The target is the sulfurtransferase complex subunit TusB from Alteromonas, or possibly one domain of it: MLINITQAKLDTRQKTLITAALLHNATTSIVFSGDGAYAHVVEQAFLAECVSKSNAESVLHVHVIKEDATARGVTLSQAVNPLDYQGFAALTSTFNQMVTF

The starting binder is an antibody Fv with a heavy chain (HC) and a light chain (LC): VH: EVQLVESGGDLVKPGGSLKLSCAASGFTISDYYMSWVRQTPDKRLEWVATISRGGGSTYYPDSVKGRFTISRDNAKNTLYLQMSSLKSEDSAMYYCARTTFVMGVYFEYWGQGTLVTVSA VL: DIVMTQSPSSLTVTAGEKVTMSCTSSQSFAENKERSLYITWYQQKPGQPPKVLIYWLFLRASGVPDRFTGSGSGTDFTLTISSVQAEDLAVYYCQNYYGRSWTFGGGTKLELK

Predicted complex (target, then binder):
């Protein structure tokens, strides 16, 4: 499952949805795009908790769109994998399911 | 700097036993899955064992299941491989590897290896 | 259960040439495309351990030059070197992760004339 986060902050419902995706999918990718570039910093404690739960049965990957972070002056954390727009397009073509917040 | 140093490789007879060790430095192994991967004389790579962060789960291919036991001592930052009922096909360079599930599922750092030779 | 078959087993090329090597899986990932994201490529130079080159199907590991590209889908995965350099002499291995198991291809040895 691919989760595209375009908002600068996550509410409790959205965090619950992400946690449920980790429990029910062998692979979950989170990508922060647009204003979501702020969210990977704002929500870093929640993301660290999610990353700590990644295991052999449920793998989590976290990405941020490099151009969107640069445009907003956001410094990338070491916990995320930067993608360019070409990499984002490749990622979206790889997943059968995508949810956008 | 991440470093992995394997030791305990030796010449052993078929049916023998051997315990390999891997000393980790530059990171805390309790944060990571750890694995053993071997390279046979024909240069083929084969995954041998993986252990979860706390040691609660272990995984093996059928070729070594029941004969090899992976373990860890997180307080000593050390990984182990107990090998028993050794066969000639177990002859290989044994690598210790840090295993990641965060940015893919692969062996991100490897040691220099320790050589195991099983011969009559 | 999944076998990874690499071809060719060896290549001899001239520096600056484009090189493509392949890795074929015994099972198709077409119905579950995210499984192809667990394709990893390693480079092993003589006397050294393997080193990760490409992970997540197409992402370069830290310090890996832009000349290295990973791609593929279904059963067929490729590593491309756009302009081979002398330091690229190595054996290249693909690796798959599936069902809590890691499986490697047999390797492709790259040599320069």
């Amino acid at each position: 499952m691919l989760i595209n986060i375009t908002q600068a902050k996550l509410d409790t419902r959205q965090k619950t949805l992400i946690t449920a995706a980790l429990l029910h999918n062998a692979t979950t990718s989170i990508v922060f795009s647009g204003d979501g570039a702020y969210a990977h910093v704002v929500e870093q404690a929640f993301l660290a908790e999610c990353v700590s739960k990644s295991n052999a049965e449920s793998v989590l990957h976290v990405h941020v769109i490099k151009e969107d972070a640069t445009a907003r002056g956001v410094t990338l954390s070491q916990a995320v994998n930067p993608l360019d727009y070409q990499g984002f397009a490749a990622l979206t073509s790889t997943f059968n399911q995508m949810v956008t917040f | 700097e991440v470093q992995l140093v394997e030791s305990g490789g030796d010449l052993v007879k078929p049916g023998g036993s051997l315990k390999l060790s891997c000393a980790a430095s530059g990171f805390t192994i309790s944060d990571y899955y750890m694995s053993w991967v071997r390279q046979t004389p024909d240069k083929r790579l084969e995954w041998v064992a993986t252990i979860s962060r706390g040691g609660g789960s272990t995984y093996y291919p059928d070729s070594v299941k029941g004969r090899f036991t992976i373990s860890r001592d997180n307080a000593k930052n050390t990984l182990y491989l107990q090998m028993s009922s050794l066969k000639s096909e177990d002859s290989a360079m044994y690598y210790c590897a840090r295993t990641t599930f965060v940015m893919g599922v692969y062996f991100e750092y490897w040691g220099q290896g320790t050589l195991v030779t099983v011969s009559a | 259960d999944i076998v990874m078959t690499q071809s060719p087993s060896s290549l001899t090329v001239t520096a600056g040439e484009k090189v493509t090597m392949s890795c074929t899986s015994s099972q198709s990932f077409a119905e579950n495309k995210e499984r192809s994201l667990y394709i990893t490529w390693y480079q092993q130079k003589p006397g050294q351990p393997p080193k990760v080159l490409i992970y997540w199907l197409f992402l370069r590991a830290s310090g890996v030059p832009d000349r290295f590209t990973g791609s593929g889908s279904g059963t067929d995965f490729t590593l491309t070197i756009s302009s081979v350099q002398a330091e690229d002499l190595a054996v290249y291995y693909c690796q798959n992760y599936y069902g809590r198991s890691w499986t490697f291809g047999g390797g492709t040895k790259l040599e320069l004339k």

Numbering is sequential along each chain, and residues without HC or LC belong to the target. The site spans the Ser54–Glu57 loop, strand residues including Thr27, Val59–His63 and Asn81, and a helix leading to Thr94 and Phe95. Every structure and every verdict on binding here is computed rather than measured. Each candidate is compared with the reference, the best design so far.

Does HC F101Y/LC E34M/LC W56Y tend to improve or spoil binding? It is predicted to spoil it badly. In the reference, HC Phe101 lies against Asn55, Ala56 and Val59, LC Glu34 bonds backbone to backbone with Thr94, and LC Trp56 covers His61, His63 and Leu91. The candidate has no reliable pose, and no single replacement can be blamed.

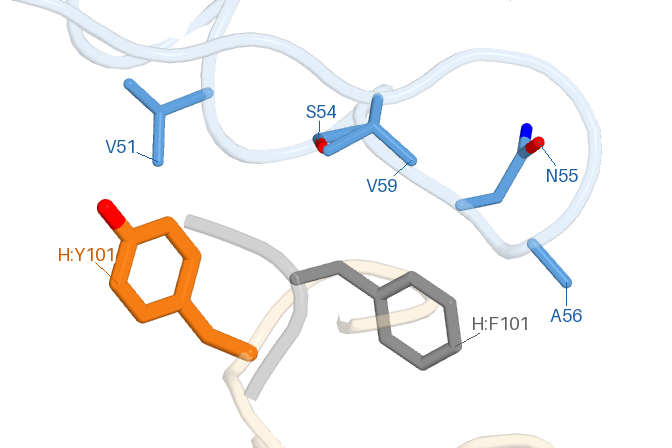
HC F101Y laid onto the reference pose near Asn55, Ala56 and Val59, with the old side chain gray, the new orange and target residues blue. Dashes in these pictures mark polar contacts in a single prediction; the text follows the consensus of the predictions, so the two can differ.

Suppose someone swaps in LC Y38V. Is that an upgrade? No, a predicted downgrade. LC Tyr38, in CDR-L1, hydrogen-bonds to Thr27 and rests against it and Val59. Valine is shorter and lacks a hydroxyl, which may explain why no dependable pose emerges.

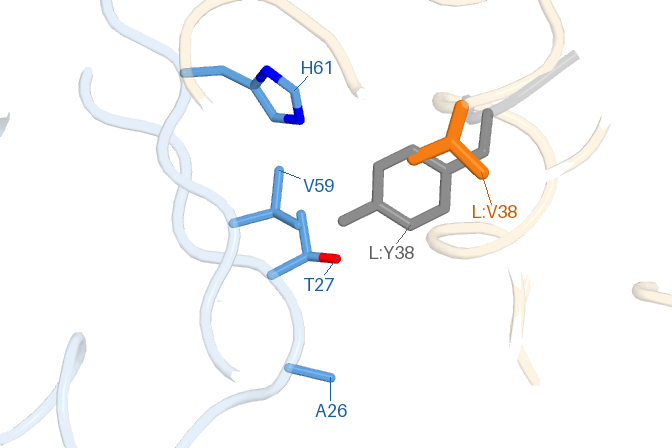
LC Y38V near Thr27, Val59 and His61.

What is the expected outcome of HC Y33N? Probably diminished binding. The ring of HC Tyr33, in CDR-H1, leans on Asn55. Asparagine presumably offers too little surface and reach, though the pose is too uncertain to tell.

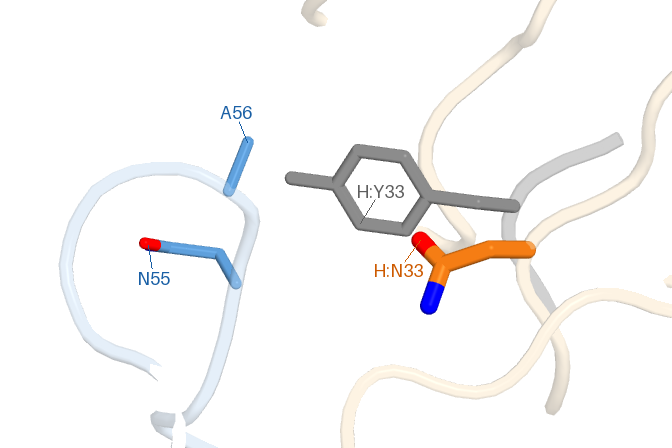
HC Y33N near Asn55 and Ala56.

What does LC R100E do to binding? Nothing notable in the prediction, so the reference stays. LC Arg100, in CDR-L3, touches Ala56 and forms a salt bridge with Glu57. Glutamate puts two negative charges close together instead, and the tolerance suggests that this charge pair contributes little.

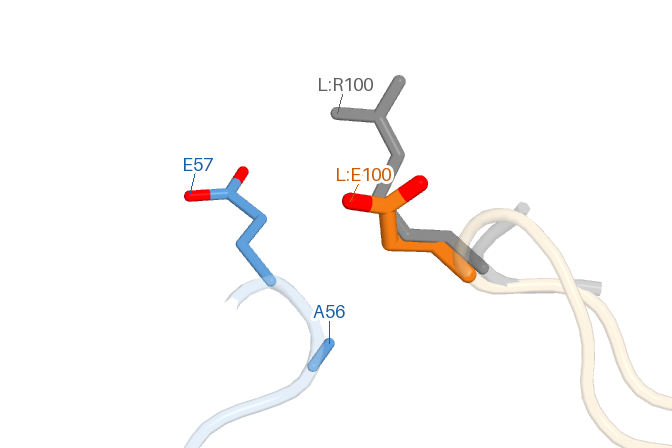
LC R100E near Ala56 and Glu57.

Does LC Y38S help or hurt? It is predicted to hurt. Serine keeps a hydroxyl, but probably holds it too near the backbone to reach Thr27, and it has no ring to cover Val59. The model settles on no clear pose.

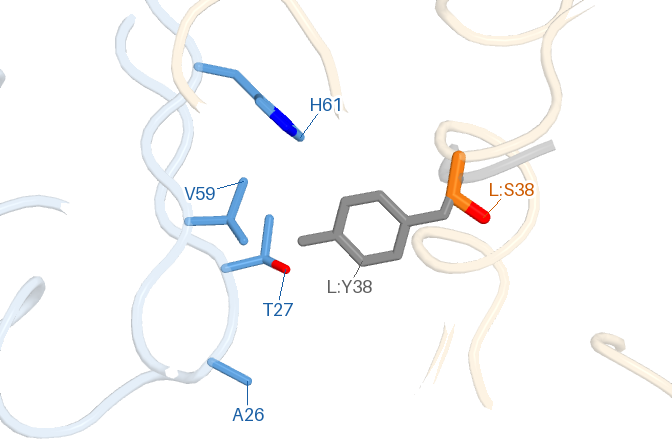
LC Y38S near Thr27, Val59 and His61.

Would LC Y97M be an upgrade? No, a computed downgrade. LC Tyr97, in CDR-L3, hydrogen-bonds to the backbone of Ala56. Methionine has no hydroxyl to offer, a plausible reason the placement becomes uncertain.

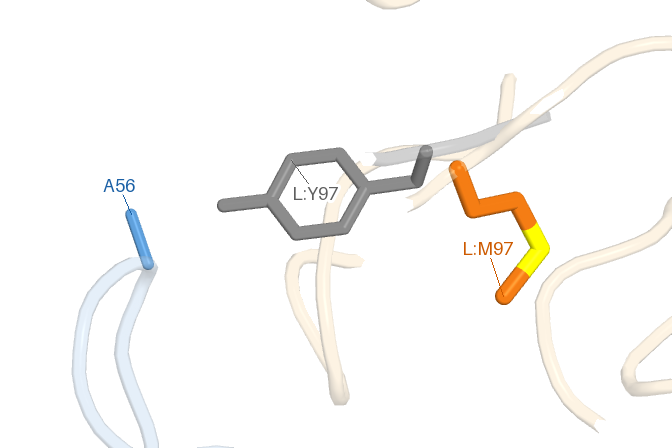
LC Y97M laid onto the reference pose near Ala56.

What should we expect from HC F101T/LC E34S/LC F58L? Probably weaker binding. Smaller side chains replace HC Phe101 at the target loop, LC Glu34 against Phe95 and LC Phe58 against Ala90. Without a trustworthy pose or separate tests, their effects cannot be untangled.

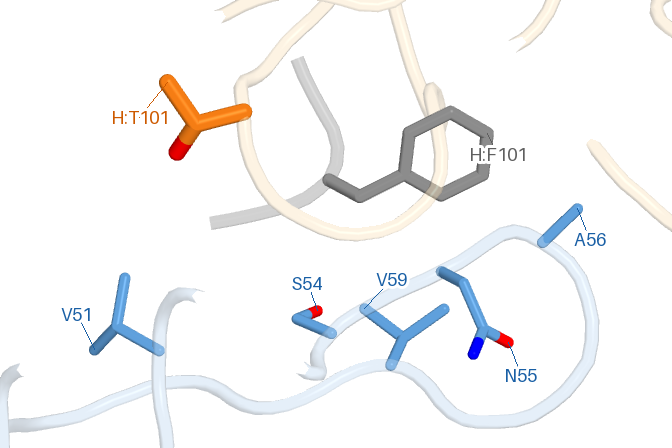
HC F101T laid onto the reference pose near Asn55, Ala56 and Val59.

What does LC Y38G do? It weakens predicted binding, again with no convincing pose. Glycine removes the side chain that meets Thr27 and Val59. Together with valine and serine, it suggests a need for tyrosine's length, ring or both.

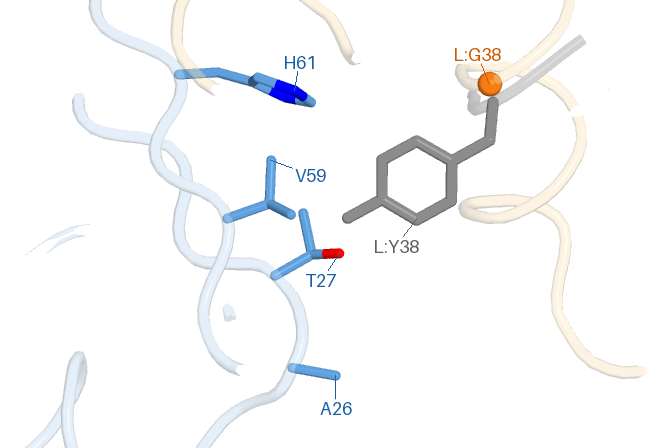
LC Y38G near Thr27, Val59 and His61.

Does HC F101V tend to improve or spoil binding? It is predicted to improve it, and this candidate becomes the reference. In CDR-H3, HC Val101 gives up the ring's contact with Val59, keeps Asn55 and Ala56, and adds a backbone hydrogen bond to Ser54. HC Tyr33 now rests on Ala56 too, while HC Val102 and HC Gly104 lose their backbone bonds to His61. A compact side chain may let the two loops fit more closely.

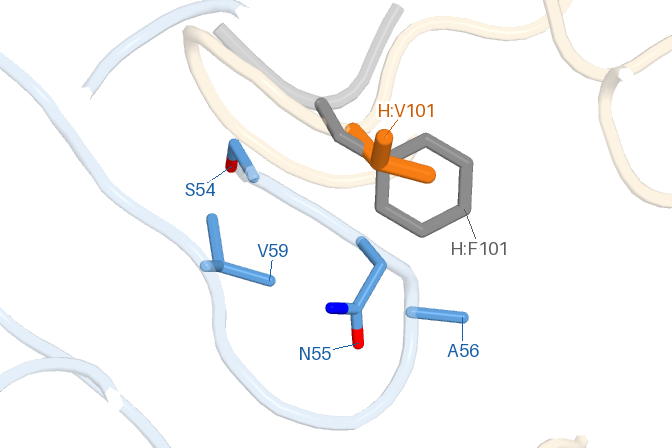
HC F101V near Ser54, Asn55, Ala56 and Val59.

Suppose we swap in HC Y33F. Is that an upgrade? No, a steep predicted downgrade, with no reliable pose. In this reference, HC Tyr33 both contacts Asn55 and Ala56 and hydrogen-bonds to the Ala56 backbone. Phenylalanine lacks only the hydroxyl, so that group appears to matter greatly.

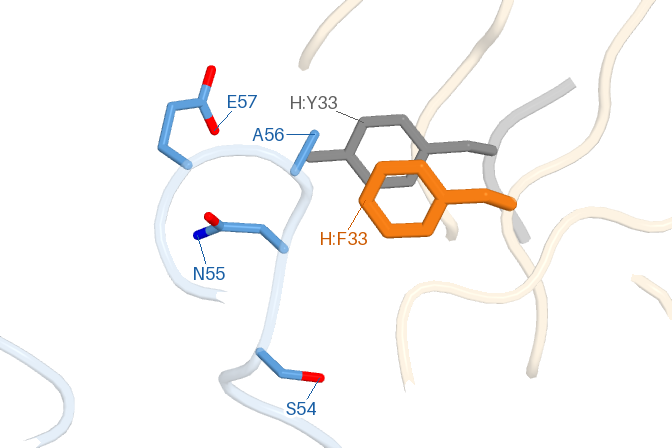
HC Y33F near Asn55 and Ala56.

What is the expected outcome of LC Y38G in the new reference? Probably diminished binding. The bond to Thr27 and the packing with Thr27 and Val59 vanish, as do the backbone bonds from HC Val101 to Ser54 and LC Glu34 to Thr94. New bonds to His61 from HC Gly104 and LC Trp56 apparently cannot compensate.

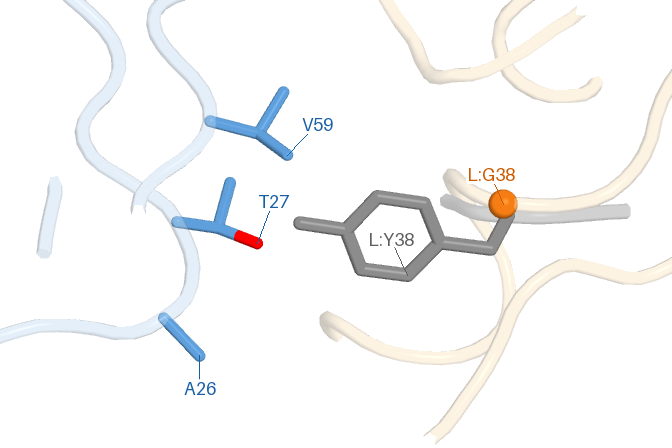
LC Y38G near Ala26, Thr27 and Val59.

What does HC T100N/M103N/Y106F do to binding? It strengthens it in the prediction, and all three CDR-H3 replacements enter the reference. HC Met103 simply rests against His61 and Asn81. HC Asn103 keeps the His61 contact, pairs backbones with Leu60, and hydrogen-bonds to Asn81 and the Val62 backbone, although LC Glu34 loses its bond to Thr94. An amide plausibly suits these exposed polar groups. HC positions 100 and 106 make no lasting target contact before or after, but could shape the loop, so the credit stays with the trio.

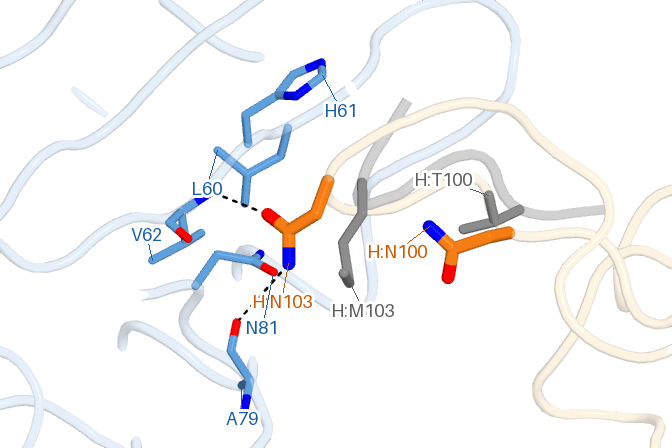
HC M103N and HC T100N, with Leu60, His61, Val62, Ala79 and Asn81.

Does LC E34P help or hurt? It is predicted to do neither, and is not kept. LC Glu34 touches Phe95, and proline retains that contact while adding Thr27. The negative charge seems dispensable at this spot in CDR-L1.

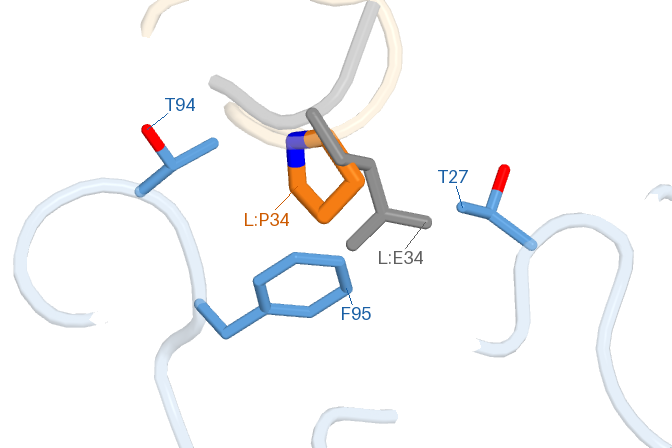
LC E34P near Thr27, Thr94 and Phe95.

Would LC Y55W be an upgrade? No, a modelled downgrade. LC Tyr55, a framework residue, hydrogen-bonds to Asn81, whereas tryptophan only presses against it. LC Leu59 loses Asn81, and LC Phe58 shifts from Leu83 to Ala90. The larger ring may crowd this corner.

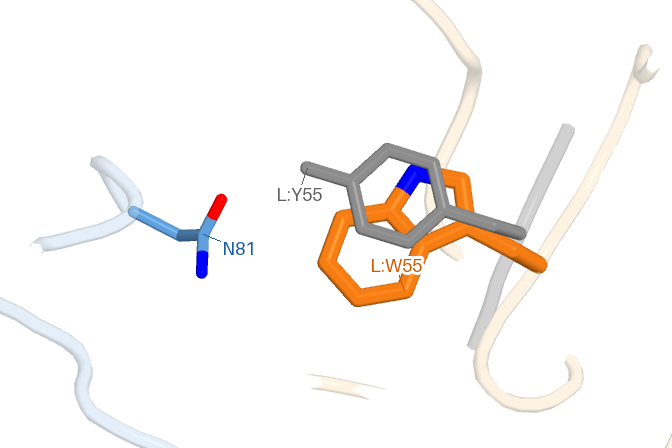
LC Y55W near Asn81.

What should we expect from HC V101A? Probably much weaker binding. Valine's contacts with Ser54 and Asn55 give way to a faint brush with Val51 and Gln78. HC Tyr33 lets go of Ala56, and HC Tyr59 of Glu57. Alanine seems too small to hold the arrangement that valine supports.

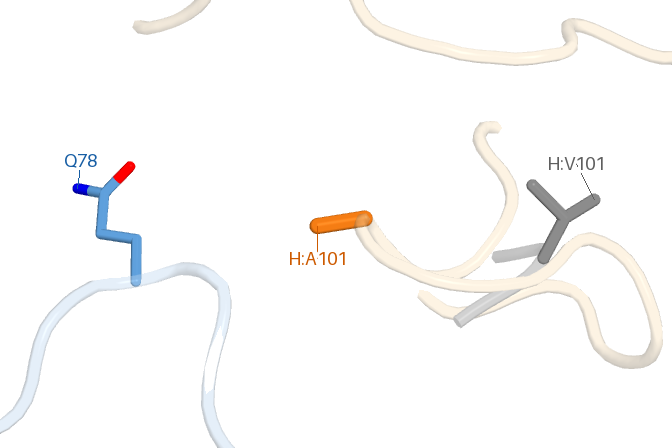
HC V101A near Gln78, with the old binder laid onto the new pose.

What does LC Y55P do? It strengthens predicted binding and joins the reference. Proline makes no lasting target contact, and both LC position 55 and HC Asn103 lose their hydrogen bonds to Asn81. LC Tyr38 gains one to His61, and LC Phe58 moves from Leu83 to Ala90. Since tryptophan also drops tyrosine's bond yet fares worse, the benefit may come from less bulk or a stiffer backbone. The contacts alone do not settle it.

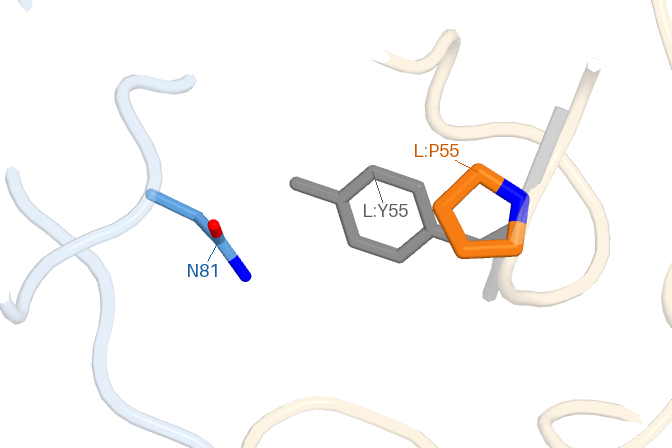
LC Y55P near Asn81.

Does HC Y33W/HC R53T/LC Y97I tend to improve or spoil binding? It is predicted to spoil it severely, leaving no credible pose. HC Tyr33 and LC Tyr97 hydrogen-bond to the Ala56 backbone, and HC Arg53, in CDR-H2, to that of Ser54. Changing all three probably loosens the hold on this loop, though their shares are unknown.

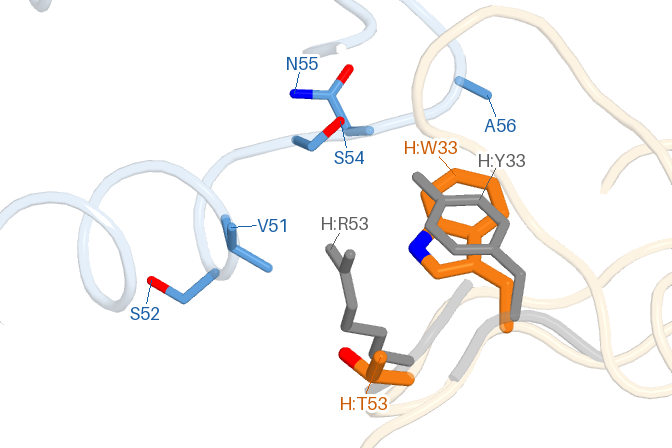
HC Y33W and HC R53T laid onto the reference pose near Ser54, Asn55 and Ala56.

The best design carries HC T100N/F101V/M103N/Y106F and LC Y55P. It is predicted to bind far better than the start, with moderate confidence in its interface: VH: EVQLVESGGDLVKPGGSLKLSCAASGFTISDYYMSWVRQTPDKRLEWVATISRGGGSTYYPDSVKGRFTISRDNAKNTLYLQMSSLKSEDSAMYYCARTNVVNGVFFEYWGQGTLVTVSA VL: DIVMTQSPSSLTVTAGEKVTMSCTSSQSFAENKERSLYITWYQQKPGQPPKVLIPWLFLRASGVPDRFTGSGSGTDFTLTISSVQAEDLAVYYCQNYYGRSWTFGGGTKLELK

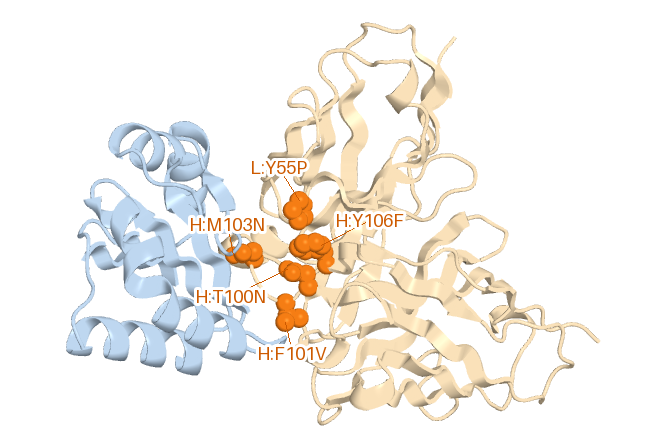
The final complex, with the target pale blue, the binder pale orange and side chains that differ from the start as orange spheres.

The predictions favor a binder that hydrogen-bonds to the target's exposed backbone. At the Ser54–Glu57 loop, that means tyrosines at HC 33 and LC 97, alongside HC Arg53 and a compact valine at HC 101, where phenylalanine seems too large and alanine too small. Along the strands they favor tyrosine at LC 38, meeting Thr27, Val59 and His61. HC Asn103 bonds to the backbones of Leu60, Val62 and Ala79, though it is tested only with its two companions. LC Leu37, LC Trp56 and LC Phe58 supply nonpolar cover for the helix, but none is tested alone.

At LC 55, the predictions prefer proline to a large ring, and they care little about the charges at LC 34 and LC 100. They argue against shrinking LC Tyr38, removing the hydroxyl of HC Tyr33 or LC Tyr97, and adding bulk at LC 55 beside Asn81.